An asparagine at the end of a helix is the landmark of this site on the acetolactate synthase small subunit from Eubacteriales. A loop follows it, and nearby helices present a mix of nonpolar and charged side chains. The binder is a nanobody, numbered sequentially along its chain rather than by an antibody scheme. All structures and binding outcomes here are predictions, with no experimental measurements behind them.

Target sequence: MQKYILSVTVQNNAGVLARVSSLFGRRGYNIDSLTVSATTDPKVSRMSIIVQGDEPILEQIMKQLSKLEEVICVDHLQEEDSCCSELVFVKLKAEAGDVRDAIRQLCELYGAAIIESTERALIVELSEVPSRIDAFLDVISNFEVLEMSRSGVTAIEK

Starting nanobody: DVQLVESGGGLVQAGGSLRLSCAASGFTFKRYLMYWGRQAPGKGREWVSFITGLDGLAAYASSVKGRFTISRDNAKNTLYLQMNNLKPEDTALYYCAKGERGTWTMENGSWGQGTQVTVSS

In silico complex, binder last:
């Protein structure tokens, strides 16, 4: 099982996201993440989809996506030829000063930022490649995580 | 199953140095954040330093930063604390602890029995 980065360029019409997601649901494909946003042309959107499978499954997914009317193109982005990033917010219980100090220093080590601070909690932000996000989350889990929000991967060809 | 055995404590004059060791067994050492804590007579427990598992990134409490150095040898399942320029206020029972998911505090971690450090003036 490998992870593949798909870049799907679509017309920004009502229902396009639902049609794409329905294809994955009906066929049982594994999606790790899906992001969608407008391009420089507001009538056109890009979806970054991370799928798990093998080469035959990837080819099947690309073929099925290309048949949708709203899909302009489907590209398989090679890891070596693309940039990818993900943003995560983590809300941490942090009432004690020593806990807050430890979190602050851990954030500095990973390049994360503390974006909100109350007497009871800290919210930290990290934007990085997925493997660095995973490493950060593994370490930060030593603290009490109240909630977490991951954006999913966005990717672009170099 | 988890065992943490501290050593290297002792009596030292102010300004001196000690190196603490913590032998770990019963878990996959390299996967866990490890830390040193201490408890002085009549005071609560406080964290001293931590070091992350695979990345080996270290952090320190402000009271010891610049004087203490934490390190680990994942091949030997051993955690270290080099303590330089020791002060009488560093006198405490020092113990190592294994980081636990969902908790940071010393009360929620697995830790050893400790090694006494006494710094005379």
């Amino acid at each position: 099982m490998q992870k593949y980065i798909l870049s799907v360029t679509v017309q920004n019409n009502a229902g396009v996201l639902a049609r794409v997601s329905s294809l994955f649901g009906r066929r049982g494909y594994n999606i790790d993440s899906l992001t969608v946003s407008a391009t420089t042309d507001p009538k056109v959107s890009r979806m970054s989809i991370i799928v798990q499978g093998d080469e035959p499954i990837l080819e099947q997914i690309m073929k099925q996506l290309s048949k949708l009317e709203e899909v302009i193109c489907v590209d398989h982005l090679q890891e070596e030829d693309s940039c990818c990033s993900e943003l995560v917010f983590v809300k941490l219980k942090a009432e004690a000063g020593d806990v807050r100090d430890a979190i602050r220093q851990l954030c500095e080590l990973y390049g994360a930022a503390i974006i909100e601070s109350t007497e009871r909690a800290l919210i930290v932000e990290l934007s990085e490649v997925p493997s660095r996000i995973d490493a950060f989350l593994d370490v930060i889990s030593n603290f009490e995580v109240l909630e977490m929000s991951r954006s999913g991967v966005t990717a672009i060809e170099k | 199953d988890v065992q943490l055995v501290e050593s290297g404590g002792g009596l030292v004059q102010a300004g001196g140095s000690l190196r603490l060791s913590c032998a770990a067994s019963g878990f996959t050492f390299k996967r866990y954040l490890m830390y040193w804590g201490r408890q002085a007579p009549g005071k609560g427990r406080e964290w001293v330093s931590f070091i992350t598992g695979l990345d080996g990134l270290a952090a320190y409490a402000s009271s010891v930063k610049g004087r203490f150095t934490i390190s680990r040898d994942n091949a030997k399942n051993t955690l270290y604390l080099q303590m330089n320029n020791l002060k009488p206020e560093d006198t405490a029972l020092y113990y190592c602890a294994k980081g636990e998911r969902g908790t940071w505090t010393m009360e929620n971690g697995s830790w050893g029995q400790g090694t006494q450090v006494t710094v005379s003036s």

In the starting model, the binder's CDR3 makes backbone hydrogen bonds with that asparagine, N142, while CDR2 and framework residues lie against the helices. Each variant is compared with the parent, meaning the best design so far.

If L33→H were adopted, would it be worth keeping for binding purposes? No, predicted binding declines, and the parent stays. L33, in CDR1, rests against target N142. With histidine the nanobody cannot be placed reliably, so its contacts are unknown. A polar ring may be a poor substitute for leucine's nonpolar branch here.

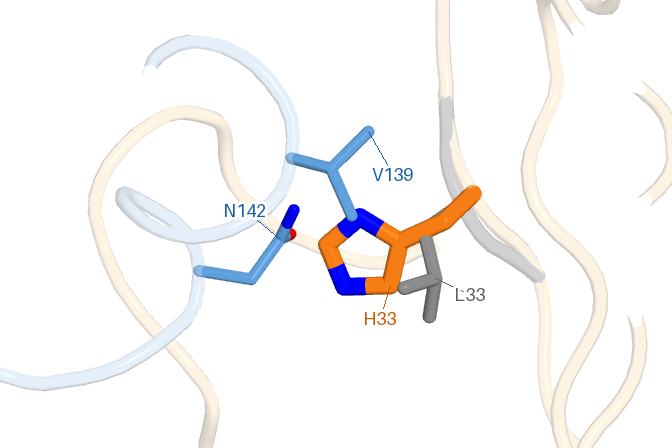
L33→H is laid onto the parent's pose near target V139 and N142, with the old side chain gray, the new one orange and target residues blue. Dashes in these pictures mark polar contacts in a single prediction; a bond that most other predictions lack is treated as absent in the text.

How do F50→M and G102→H together affect recognition of the target? Recognition is predicted to suffer, so neither is kept. In the parent, F50 of CDR2 covers target A102 and L106, and G102 of CDR3 bonds to the backbone of target S141. The variant yields no dependable model of the complex. Losing the flat ring or crowding the glycine position could each be responsible.

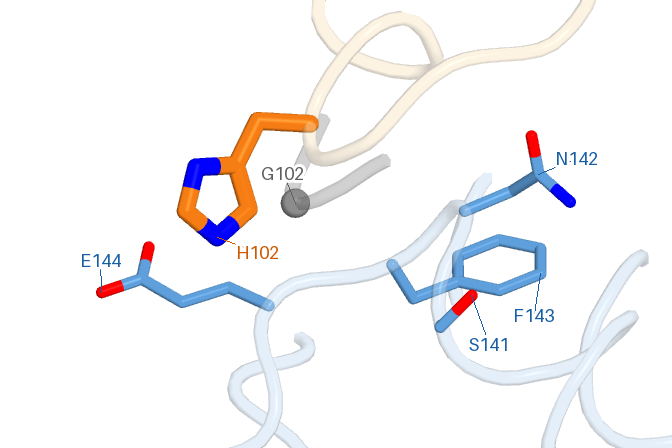
G102→H is shown with target S141, N142, F143 and E144.

Is binding to the target worse or better with W104→F? Better, by prediction, and this variant becomes the parent. The CDR3 tryptophan contacts target V99, A102 and F143. Phenylalanine gives up V99 but retains the others, along with the backbone bond to target N142. Binder G102 gains its own backbone bond to N142, while binder R101 loses its salt bridge to target D138 and hydrogen bond to S141. The smaller ring may let the loop settle more snugly along the helix end.

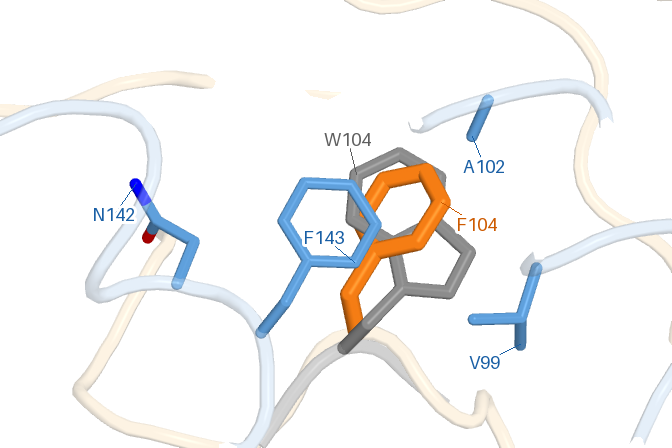
W104→F is shown with target V99, A102, N142 and F143.

If F50→V and E100→Y were made, would binding suffer? Yes, computed binding suffers greatly, and both are dropped. The parent's F50 spans target A102, L106 and L109, and its CDR3 residue E100 uses its backbone to bond with target N142. The variant has no trustworthy placement. Valine is probably too short to cover that nonpolar patch, though the tyrosine may share the blame.

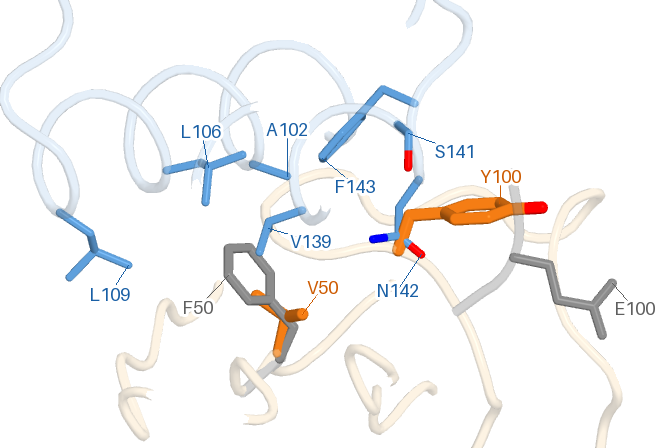
F50→V and E100→Y are laid onto the parent's pose, with target residues including A102, L106, L109 and N142.

Suppose someone swapped in G102→Y. Would that be an upgrade for binding? No, it is a predicted downgrade, and glycine stays. Tyrosine reaches target F143 and E144, and binder F104 picks up target V99, but the glycine's backbone bonds to target S141 and N142 disappear. Having no side chain probably allows a close approach that the added packing cannot replace, which also fits the earlier histidine variant.

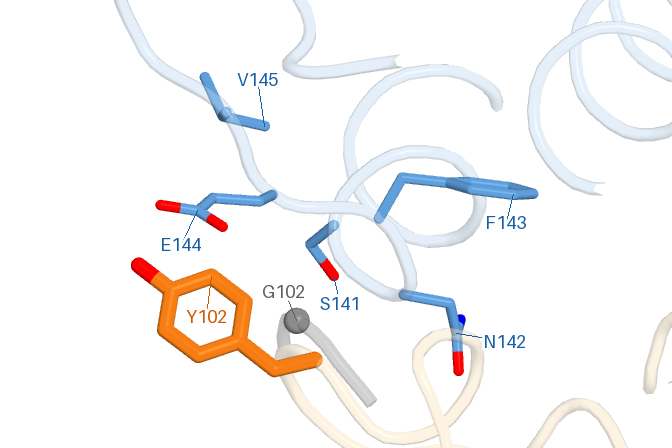
G102→Y is shown beside the target stretch from S141 to V145.

Would D55→I be worth keeping? No, modelled binding declines with it. D55, in CDR2, forms a hydrogen bond with target Y110, whereas isoleucine finds no lasting contact. A hydrocarbon side chain cannot accept that bond, which likely explains the loss.

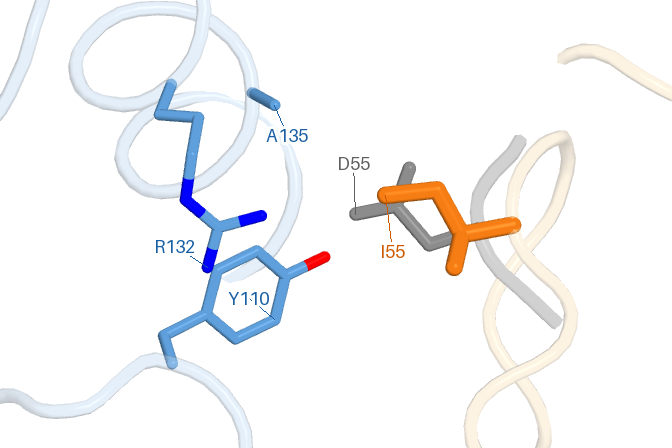
D55→I is shown with target Y110, R132 and A135.

What happens to recognition with F50→V and R101→Y? It is predicted to suffer severely, so the parent stands. Binder F50 covers target A102, L106 and L109, while R101 in CDR3 only grazes target S141 and N142. No reliable arrangement emerges for the variant. Every variant that replaces F50 has fared poorly, which suggests the ring matters, but each carries a second mutation.

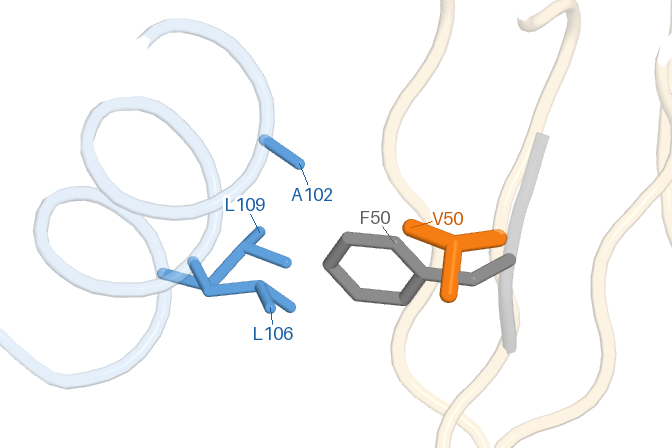
F50→V is shown against target A102, L106 and L109.

Is binding worse or better with D55→E and T103→Q? Better in the prediction, and both pass into the new parent. The longer glutamate keeps the hydrogen bond to target Y110, leans against that residue and reaches target R132 to form a salt bridge. In CDR3, glutamine makes the same backbone bond to target N142 as threonine. The salt bridge is a tempting explanation, but this pair cannot show which mutation helps.

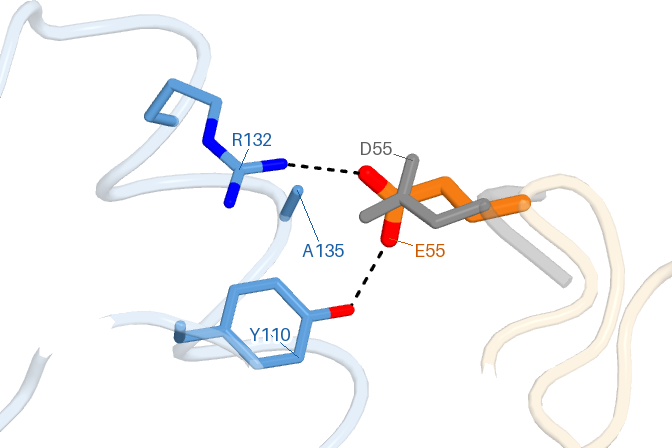
D55→E is shown with target Y110, R132 and A135.

If R101→G were made, would binding suffer? Yes, predicted binding falls sharply, and arginine is retained. Both residues merely brush target S141 and N142, so the contacts do not explain the result. Arginine may help shape the loop or contribute through its charge.

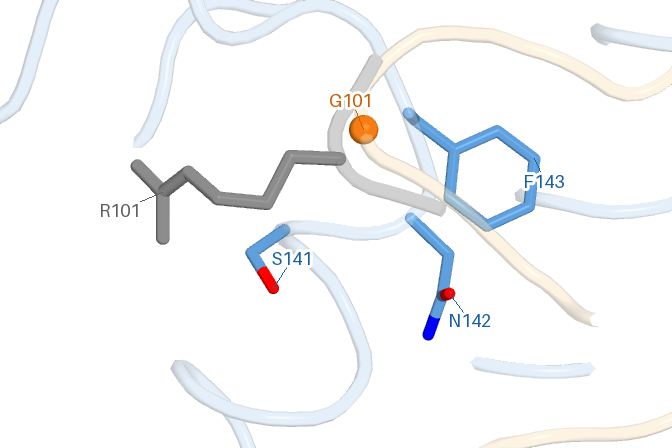
R101→G is shown with target S141, N142 and F143.

Suppose T105→S were swapped in. Would that be an upgrade? Yes, a computed upgrade, and it joins the parent. The CDR3 threonine hardly meets target V99, whereas serine forms a hydrogen bond with target D98. In the binder's framework, W47 gains a backbone bond to D98 and contact with target Q105. Binder K65 also bonds to Q105 as binder A59 and Y60 let go of it. Removing threonine's methyl group may free the hydroxyl to face the aspartate.

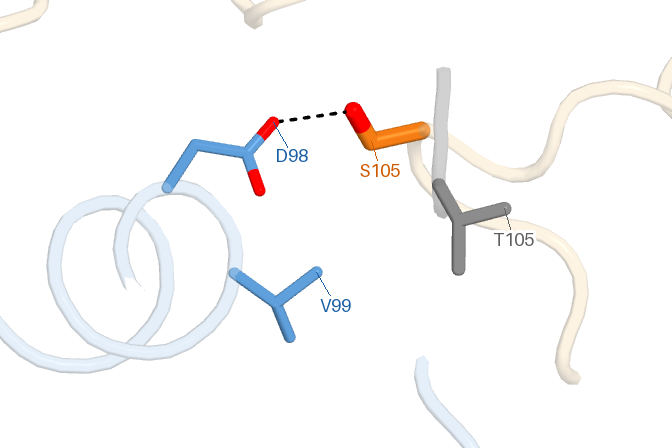
T105→S is shown with target D98 and V99.

If E100→D were adopted, would it be worth keeping? No, binding is expected to decline, and glutamate stays. Either residue makes the backbone bond to target N142. Elsewhere, binder F50 gains contact with target A102 and binder A59 with target Q105, but binder S105 loses its bond to target D98. The shorter side chain may act indirectly, by shifting CDR3.

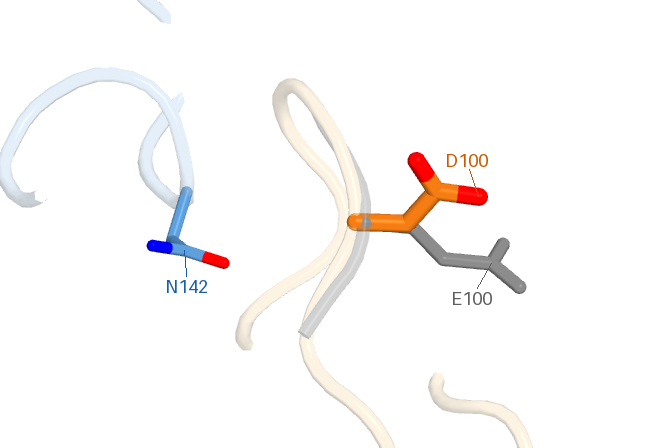
E100→D is shown beside target N142.

How does F104→W affect recognition in the current parent? Modelled recognition suffers, so phenylalanine remains. Tryptophan again adds target V99 to the contacts with A102, N142 and F143, yet binder W47 loses its backbone bond to target D98, and binder S105 loses its bond there too. The larger ring may prop this part of the interface apart, consistent with the earlier comparison of the two rings.

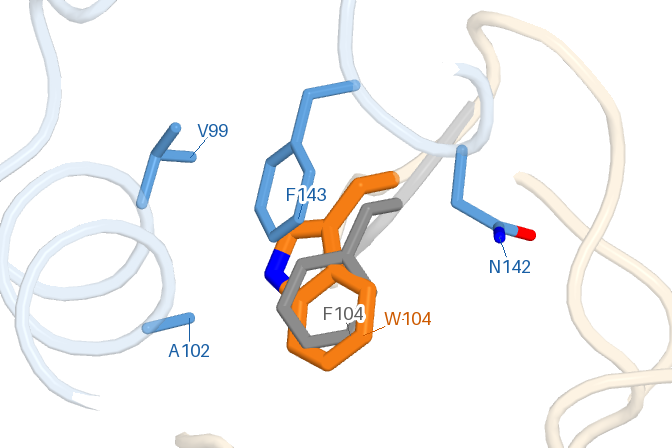
F104→W is shown with target V99, A102, N142 and F143.

Is binding worse or better with E55→D? Neither: it is predicted to be about the same, and the parent keeps glutamate. Aspartate gives up the hydrogen bond to target Y110 and the salt bridge with R132, and only skims Y110 and A135. Those bonds therefore seem to add little in this background. The earlier gain may owe something to T103→Q, although that mutation is not tested alone.

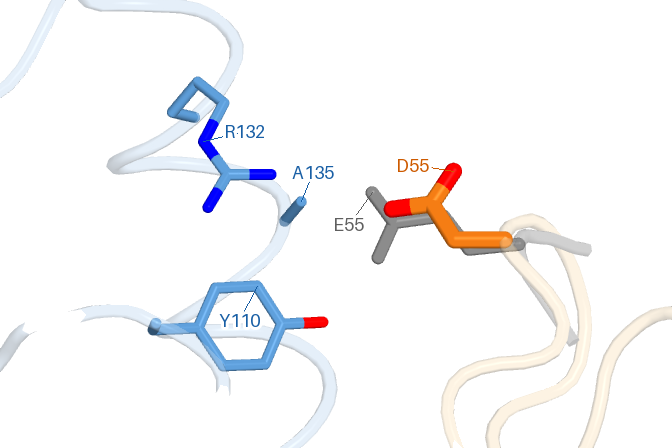
E55→D is shown with target Y110, R132 and A135.

If R101→Q and F104→I were made, would binding suffer? Yes, heavily by prediction, and neither is carried forward. Glutamine, like arginine, makes only glancing contact. Isoleucine keeps the backbone bond to target N142 and lies against N142 and F143, but no longer reaches target A102. Binder W47 loses its backbone bond to target D98 and its packing against D101, and target Q105 trades binder K65 for A59 and Y60. A branched side chain may span this spot less well than a ring, but losing arginine could also account for the drop.

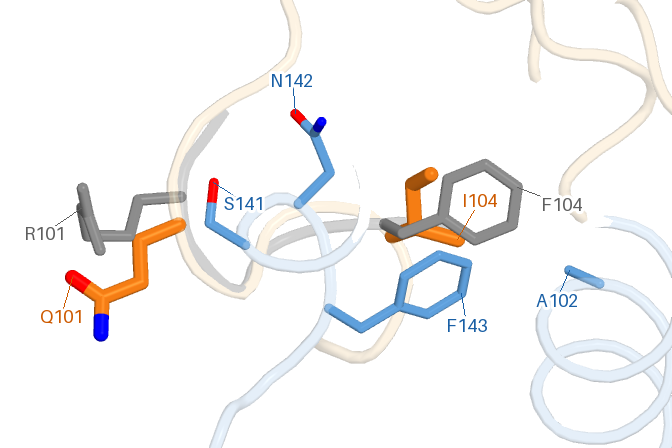
F104→I and R101→Q are shown with target A102, S141, N142 and F143.

Suppose someone swapped in L33→V. Would that be an upgrade? No, it is a large predicted downgrade, and leucine stays. Valine still meets target N142 and adds V139. Binder A59 and Y60 return to target Q105, and binder R101 settles against target S141, but binder W47 loses its backbone bond to target D98 and its packing with D101 and Q105. The shorter side chain may tip the nanobody at the framework's expense. Taken with the histidine result, this suggests that leucine's particular shape matters.

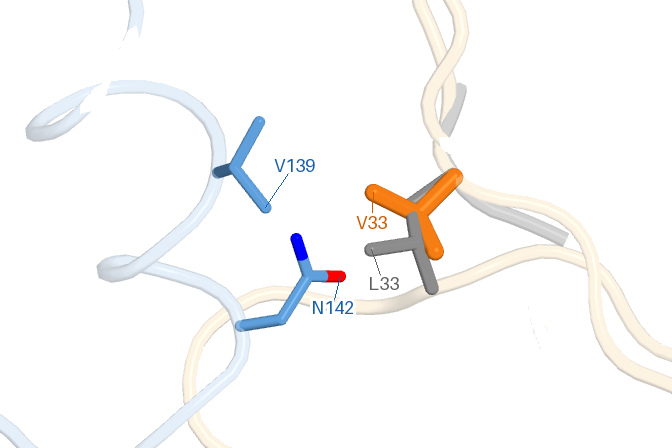
L33→V is shown with target V139 and N142.

The best design overall carries D55→E, T103→Q, W104→F and T105→S. It is predicted to bind far better than the start, with moderate confidence in the modelled interface.

Its sequence: DVQLVESGGGLVQAGGSLRLSCAASGFTFKRYLMYWGRQAPGKGREWVSFITGLEGLAAYASSVKGRFTISRDNAKNTLYLQMNNLKPEDTALYYCAKGERGQFSMENGSWGQGTQVTVSS

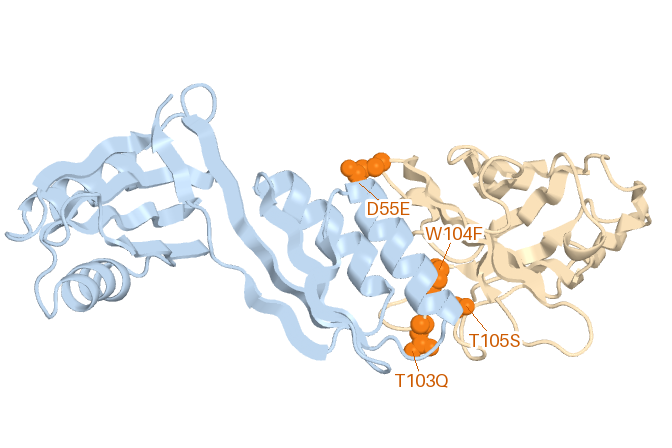
The whole final complex is shown with the target pale blue, the binder pale orange and the side chains that differ from the start as orange spheres.

The predictions favor a binder whose CDR3 backbone runs closely along target S141 and N142, with glycine at binder position 102 and leucine at 33 alongside. At binder position 104 they prefer phenylalanine to the bulkier tryptophan, between target A102 and F143. At 105 they prefer a small hydroxyl side chain that reaches target D98, where binder W47 also holds on. Target L106 and L109 appear to suit the aromatic ring of binder F50, though that evidence comes only from paired mutations. Binder position 55 accepts either acidic residue, and glutamine at 103 preserves the backbone bond to N142.

The predictions argue against a large ring at binder position 102, isoleucine at 55, and histidine or valine at 33. They also favor leaving binder E100 and R101 in place, even though those side chains show little direct contact with the target.